Designing a minibinder against a GGDEF domain

The target is a GGDEF domain-containing protein from Burkholderiales, or possibly one domain of it: MTERKRIEGELQEFATIDFLTQLPNRRHFVERIEQELARIRRADSRPAAVLTFDLDHFKTINDTWGHAMGDHALRCFAALLRNALQKHDFAGRIGGEEFAVVLPDASLDTATRFARRIQHQITETALLDGNQTIALTVSVGIALMHATDASADLSLLRSDGALYRAKERGRNRIECY

The starting binder has 63 residues: MTDEEFEELLESYKKELGPLRDLREQILRTAVQRFTKAGDFASLDKFIAQFAEIVEQRKRDAQ

This is the structural model for those sequences.
Amino acid sequence: MTERKRIEGELQEFATIDFLTQLPNRRHFVERIEQELARIRRADSRPAAVLTFDLDHFKTINDTWGHAMGDHALRCFAALLRNALQKHDFAGRIGGEEFAVVLPDASLDTATRFARRIQHQITETALLDGNQTIALTVSVGIALMHATDASADLSLLRSDGALYRAKERGRNRIECY
Amino acid sequence: MTDEEFEELLESYKKELGPLRDLREQILRTAVQRFTKAGDFASLDKFIAQFAEIVEQRKRDAQ
Repeated sequence: MTERKRIEGELQEFATIDFLTQLPNRRHFVERIEQELARIRRADSRPAAVLTFDLDHFKTINDTWGHAMGDHALRCFAALLRNALQKHDFAGRIGGEEFAVVLPDASLDTATRFARRIQHQITETALLDGNQTIALTVSVGIALMHATDASADLSLLRSDGALYRAKERGRNRIECY
Repeated sequence: MTDEEFEELLESYKKELGPLRDLREQILRTAVQRFTKAGDFASLDKFIAQFAEIVEQRKRDAQ
């Protein structure tokens, strides 16, 4: 019984949690975002905001400072997201250097303020290699999730499109769909 | 939708999927598989129309 419960707990964490950042993995995040769409459809509630984040020049960090430093940057960013979430907010690591956040019942203005806060905080996070500070910035795409979406993934696709525009326009910026 | 029909659809969007191709492809595959398995072709049509609209917006943004 106790051994079975321990093994079941470990399997559940493997299926739902990214081991490096301790955020929900892509699969678990997608399950949660589908639940939010279902909630919006059933309730007379405001849209949810979906934000996607991509660490700027992450490949360069790995190439210049090594993968251990890249992993540290991912953990630091994940901690910033985790600390900024409120009770019903949720986040996930959806790619190698890509993260997502859902803010239930949030306007684009609220989501933009959230993104600005994260973007500011990451620039103040010190990544150190000896006496050198490694600068870190993030690009952000924002979209709303609507009850009329055929699936929750469409809101993620829209925010990803805005994220692409942020990168094309010079990185270290926030774009809304 | 058959596997062949899906691969033709994916190929038609290949240029528009861009640098984050893997994520967008996964979204398309997952949604198509889910709606086809459920026999929910109304939702599949709606999804494809909304997906196409998003791809078109990305093309306009690239201009």

The site is mostly helical. The target's Leu154 and Leu157 form a hydrophobic patch, bordered by a loop that includes Thr148 and Ala150 and by charged residues such as Arg26, Glu34, Asp153, Asp160 and Arg165. The binder meets this surface with helices 2 and 3.

All structures and outcomes here are computed rather than measured, with each effect judged by comparing predicted interfaces. Each step makes substitutions in the best binder so far, called the parent.

Step 1. Problem: What follows from tyrosine in place of Phe35 and proline in place of Ile54? Phe35 grazes the target's Ala150 and Ser151, while Ile54, in helix 3, rests on its Leu154, Leu157 and Arg158. Solution: Predicted affinity falls, and the binder cannot be placed reliably. Proline probably disturbs the helix where it covers the patch, though the tyrosine may contribute.

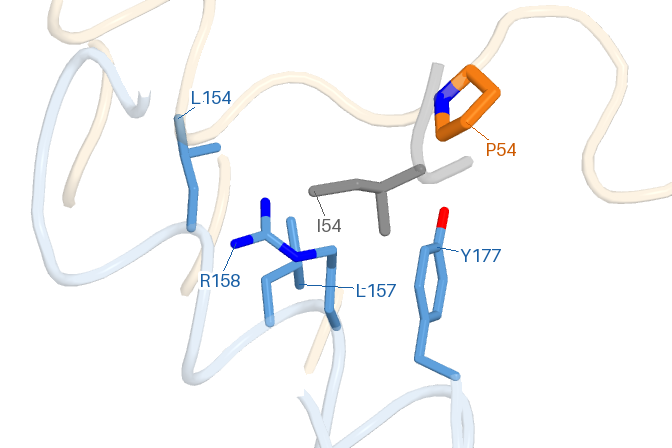
Proline (orange) in place of Ile54 (gray), overlaid on the parent's pose, with target Leu154, Leu157 and Arg158 (blue). Each close-up shows one of several predicted models, with close polar atoms joined by dashes; the discussion ignores those that don't recur across predictions.

Step 2. Problem: Gln50, in helix 3, hydrogen-bonds to the target backbone at Thr148 and Ala150 and touches target Asp149 and Leu154. What does leucine in place of Gln50 do? Solution: It is predicted to weaken binding, and the pose becomes uncertain. Leucine is similar in size but has no amide, so the likely cost is the hydrogen bonding to the loop.

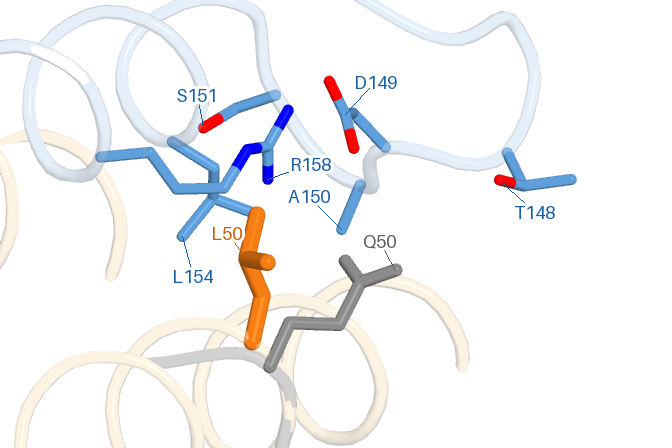
Leucine in place of Gln50, overlaid on the parent's pose, with target Thr148, Ala150 and Leu154.

Step 3. Problem: Along helix 3, Glu53 brushes target Tyr177, Gln57 lies against it, and Asp61 forms a salt bridge with target Arg165. What about valine in place of Glu53, alanine in place of Gln57 and serine in place of Asp61? Solution: The set is computed to be unfavorable, with no dependable pose. Shorter, uncharged side chains may give up both the packing and the salt bridge.

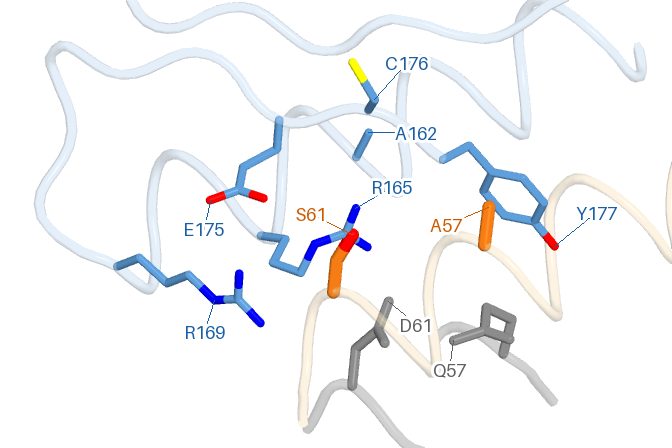
Serine in place of Asp61 and alanine in place of Gln57, overlaid on the parent's pose, with target Arg165 and Tyr177.

Step 4. Problem: Gln50 holds the target's loop, Glu53 skims its Tyr177 and Ile54 covers its leucine patch. How does the binder fare with asparagine in place of Gln50, alanine in place of Glu53 and valine in place of Ile54? Solution: Predicted affinity falls, and the new contacts are uncertain. Asparagine and valine keep the old chemistry with less length, so reach may matter, although no substitution is tested alone here.

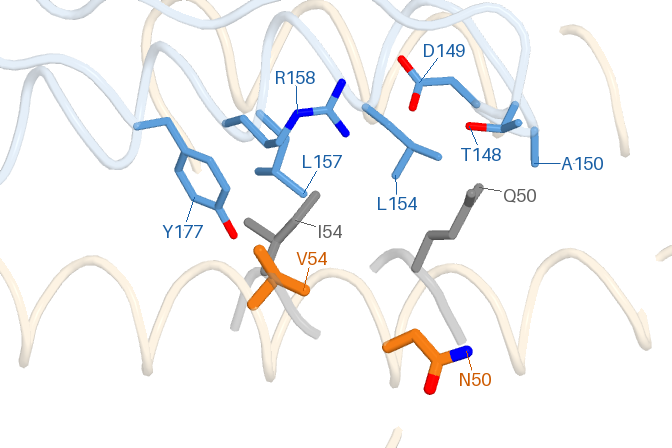
Asparagine in place of Gln50 and valine in place of Ile54, overlaid on the parent's pose, with target Thr148, Leu154 and Leu157.

Step 5. Problem: Thr30, in helix 2, makes no lasting contact with the target. What comes of aspartate in place of Thr30? Solution: Predicted affinity rises, and this design becomes the parent. Asp30 has no steady partner either, though binder Ile27 now reaches target Arg26. The effect may be indirect or electrostatic; the contacts do not settle it.

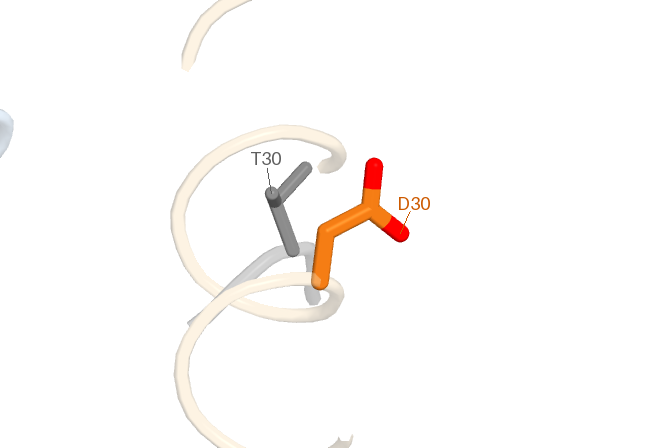
Aspartate in place of Thr30, with no target residue near enough to draw.

Step 6. Problem: Arg24, in helix 2, forms a salt bridge with target Asp160. In helix 3, Ser43 grazes target Ala150 and Phe51 sits on target Leu157. What happens with isoleucine in place of Arg24, phenylalanine in place of Ser43 and isoleucine in place of Phe51? Solution: Together they are predicted to be harmful. Ile24 touches target Leu157 and Asp160, Phe43 and Ile51 keep the old partners, and binder Ile27 leaves target Arg26. The lost salt bridge or the missing ring at 51 could be responsible.

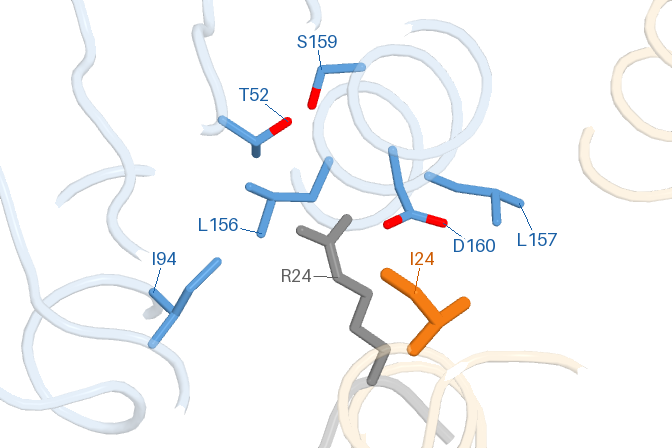
Isoleucine in place of Arg24, with target Leu157 and Asp160.

Step 7. Problem: Phe47, in helix 3, lies against target Ala150, Ser151 and Leu154, with Ile54 on the patch and Gln57 on target Tyr177. What results from valine in place of Phe47, leucine in place of Ile54 and lysine in place of Gln57? Solution: Predicted affinity falls sharply, and no reliable pose emerges. Positions 47 and 54 stay hydrophobic, which suggests that size and shape count, but the lysine may share the blame.

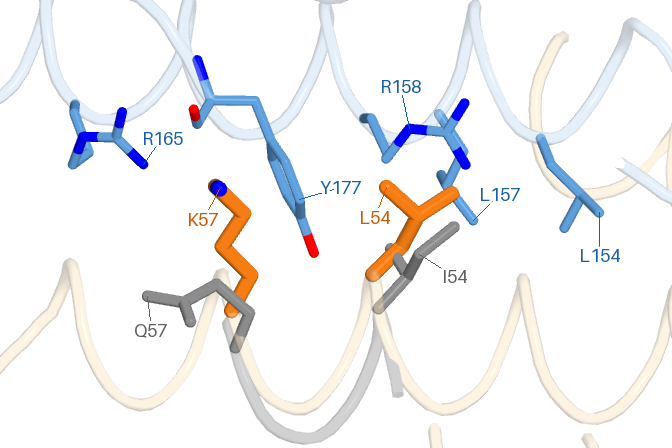
Leucine in place of Ile54 and lysine in place of Gln57, overlaid on the parent's pose, with target Leu154, Leu157 and Tyr177.

Step 8. Problem: Ser43 only just reaches target Ala150. What is the effect of tyrosine in place of Ser43? Solution: It is computed to be unfavorable. The ring does settle against target Arg41 and Ala150, so the contacts leave the loss unexplained. Touching more of the target need not improve a design.

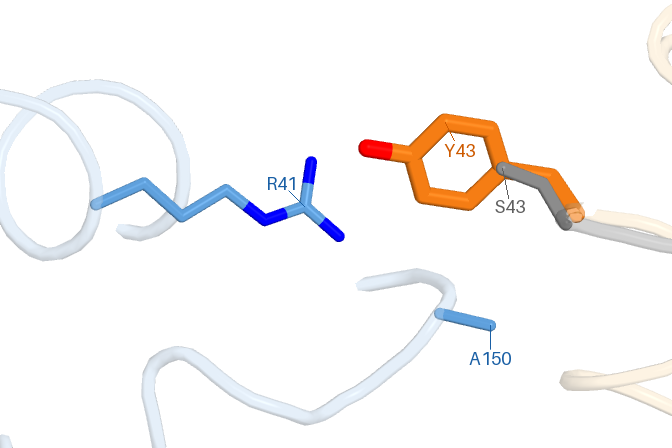
Tyrosine in place of Ser43, with target Arg41 and Ala150.

Step 9. Problem: Gln50 bonds to the target's loop, Ile54 meets its patch and Asp61 pairs with its Arg165. What about aspartate in place of Gln50, leucine in place of Ile54 and glutamate in place of Asp61? Solution: The combination is predicted to weaken binding greatly, leaving the pose in doubt. Aspartate cannot donate hydrogen bonds as glutamine does, a plausible cause given step 2, though the other substitutions may add to it.

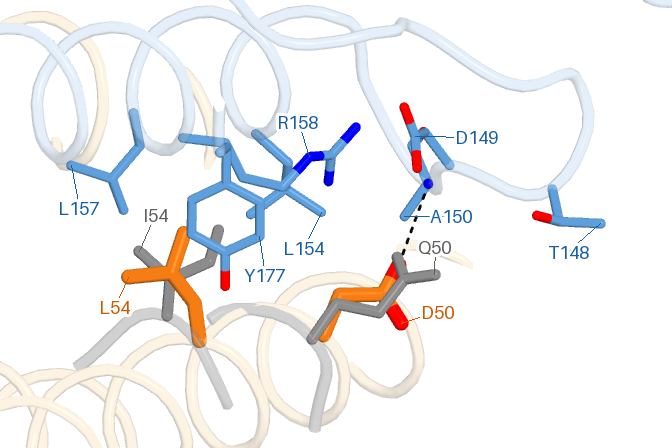
Aspartate in place of Gln50 and leucine in place of Ile54, with target Thr148, Ala150 and Leu154.

Step 10. Problem: Arg24 pairs with target Asp160, Phe47 covers target Ala150, Ser151 and Leu154, and Glu53 brushes target Tyr177. What do lysine in place of Arg24, leucine in place of Phe47 and tryptophan in place of Glu53 bring? Solution: They are computed to be strongly unfavorable, and the binder's placement is unclear. As in step 7, losing the ring at 47 is a suspect, but it is not isolated.

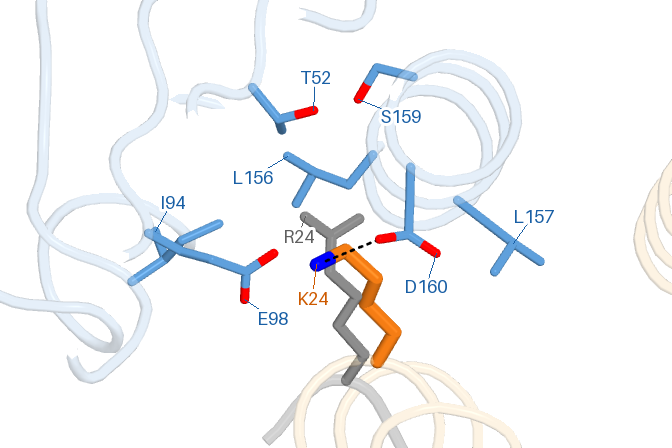
Lysine in place of Arg24, with target Glu98, Leu157 and Asp160.

Step 11. Problem: Phe51 rests on target Leu157. How does leucine in place of Phe51 fare? Solution: Predicted affinity falls steeply, with no trustworthy pose. This substitution stands alone, and isoleucine here was part of the loss in step 6. The patch probably needs the breadth of the aromatic ring, which a smaller aliphatic side chain cannot supply.

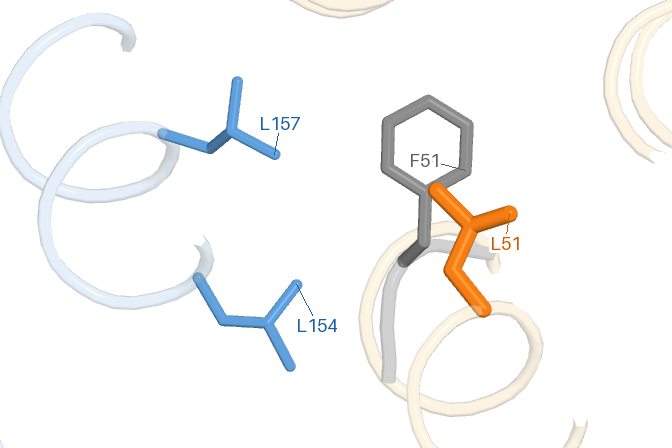
Leucine in place of Phe51, with target Leu154 and Leu157.

Step 12. Problem: Ser12 in helix 1 and Gln26 in helix 2 have no steady target partners, while Ala31 lightly touches target Ser151 and Asp153. What follows from alanine in place of Ser12, tryptophan in place of Gln26 and asparagine in place of Ala31? Solution: The set is predicted to strengthen binding, and all three pass into the new parent. Trp26 lies across target Arg26, Arg27 and Val30, Asn31 hydrogen-bonds to target Ser151 and Asp153, and Ala12 stays out of contact. Nearby, binder Asp22 pairs with target Arg26, binder Leu23 shifts from that arginine to target Asp160, and binder Arg24 trades its bridge to Asp160 for contact with target Leu157. The ring and the amide likely broaden the grip of helix 2, though their shares are unknown.

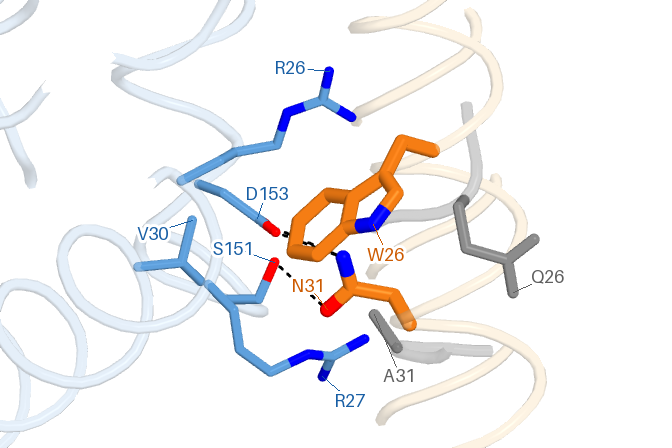
Tryptophan in place of Gln26 and asparagine in place of Ala31, with target Arg26, Arg27, Val30, Ser151 and Asp153.

Step 13. Problem: Arg34, in helix 2, forms a salt bridge with target Glu34, and Phe47 leans on target Leu154. What happens with valine in place of Arg34 and tyrosine in place of Phe47? Solution: The pair is predicted to be very harmful. Val34 loses contact, while Tyr47 spreads over target Ala150, Ser151 and Leu154 and hydrogen-bonds to target Asp153. Among other shifts, binder Asp22 and Trp26 release target Arg26. The missing bridge, or the adjustment needed to fit the hydroxyl, may outweigh the new bond.

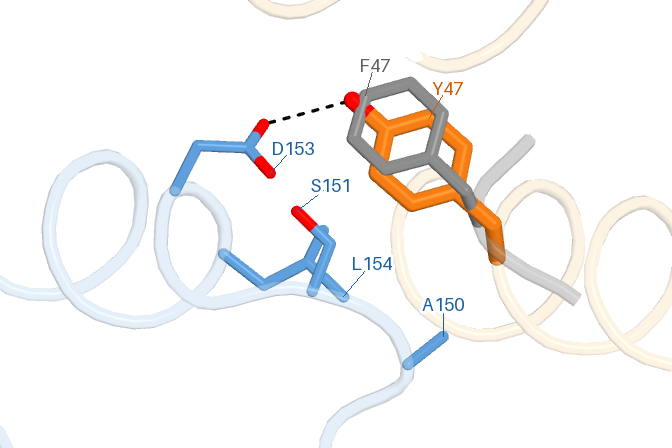
Tyrosine in place of Phe47, with target Ala150, Ser151, Asp153 and Leu154.

Step 14. Problem: Pro19 sits in a binder loop without lasting target contact. What does glycine in place of Pro19 do? Solution: Predicted affinity is about unchanged, and the parent is kept. Gly19 also stays off the target. Binder Trp26 loses its contact with target Arg27, and binder Asp30 loses a salt bridge to that same arginine, apparently at little cost.

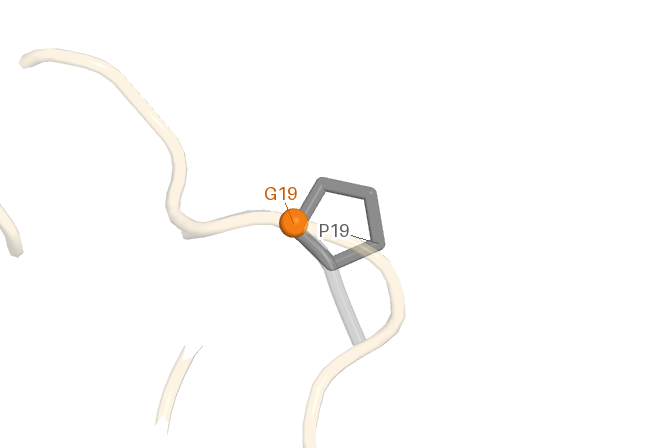
Glycine in place of Pro19, with no target residue near enough to draw.

Step 15. Problem: Arg24 now lies against target Leu157, and Asp45, in helix 3, has no steady target partner. What comes of glutamate in place of Arg24 and asparagine in place of Asp45? Solution: Predicted affinity rises sharply, and both are carried into the new parent. Glu24 still touches target Leu157, and Asn45 remains out of contact. Binder Leu23 gains target Arg26 and binder Phe51 gains target Leu154, while binder Arg21 and Asp22 lose their bridges to target Glu98 and Arg26, respectively. Closer seating on the patch may help, but the substituted residues' own contacts do not explain the gain, and neither can be credited alone.

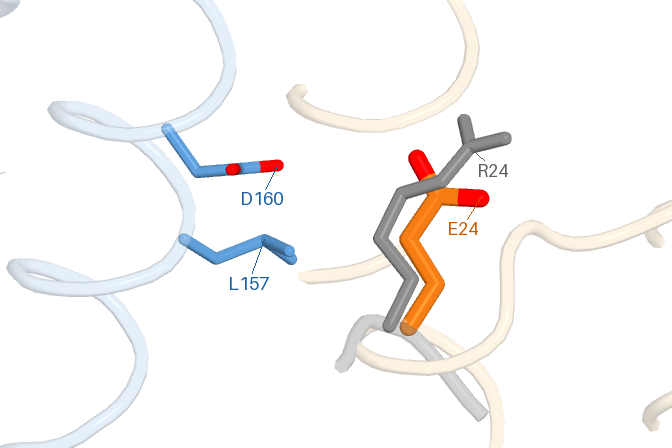
Glutamate in place of Arg24, with target Leu157 and Asp160.

Step 16. Problem: Ala62, at the tip of helix 3, touches target Tyr164. What about glutamate in place of Ala62? Solution: It is predicted to be harmless but of no clear benefit, so the parent stays. Glu62 meets the same tyrosine, suggesting that this edge has room for a longer, charged side chain.

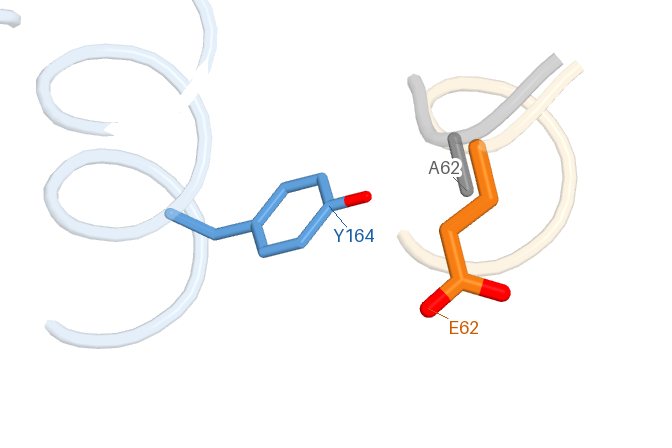
Glutamate in place of Ala62, with target Tyr164.

Step 17. Problem: Leu23, in helix 2, contacts target Arg26 and Asp160. How does phenylalanine in place of Leu23 fare? Solution: It is predicted to weaken binding. The ring reaches target Ile94, Leu156, Leu157 and Asp160, but binder Trp26 leaves target Arg27 and binder Phe51 leaves target Leu154. The added bulk may nudge the binder out of its fit elsewhere.

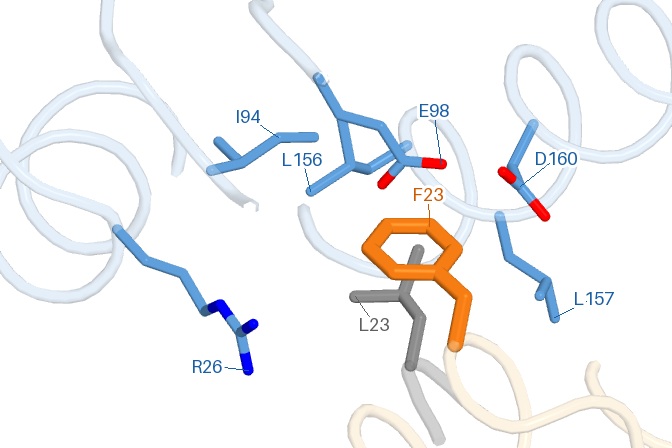
Phenylalanine in place of Leu23, with target Ile94, Leu156, Leu157 and Asp160.

The best design is the one made in step 15: MTDEEFEELLEAYKKELGPLRDLEEWILRDNVQRFTKAGDFASLNKFIAQFAEIVEQRKRDAQ

It carries Ala12, Glu24, Trp26, Asp30, Asn31 and Asn45. Its predicted affinity is far above that of the start, and its interface is modelled with confidence.

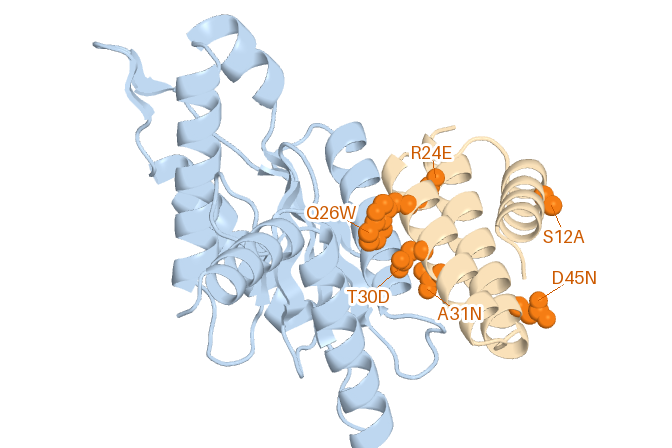
The final complex, with the target pale blue, the binder pale orange and side chains that differ from the start as orange spheres.

What, then, does this target want from a binder? The predictions favor a hydrophobic center on helix 3, with Phe47, Phe51 and Ile54 over target Leu154 and Leu157, and the long amide of Gln50 reaching the backbone of the target's loop. The evidence is clearest for Gln50 and Phe51, each substituted alone.

On helix 2, they favor leucine over phenylalanine at 23, and aspartate at 30, which in the best design pairs with target Arg27 despite lying near target Asp153. A broad ring at 26, an amide at 31 facing target Ser151 and Asp153, and glutamate at 24 are favored as members of groups. At the rim, the best design keeps salt bridges from binder Arg34 to target Glu34 and from binder Asp61 to target Arg165.

The predictions argue against smaller aliphatic side chains at 51, loss of the amide at 50 and tyrosine at 43. Less directly, they also disfavor proline within helix 3, reshaping 47 or 54, and removing those rim charges.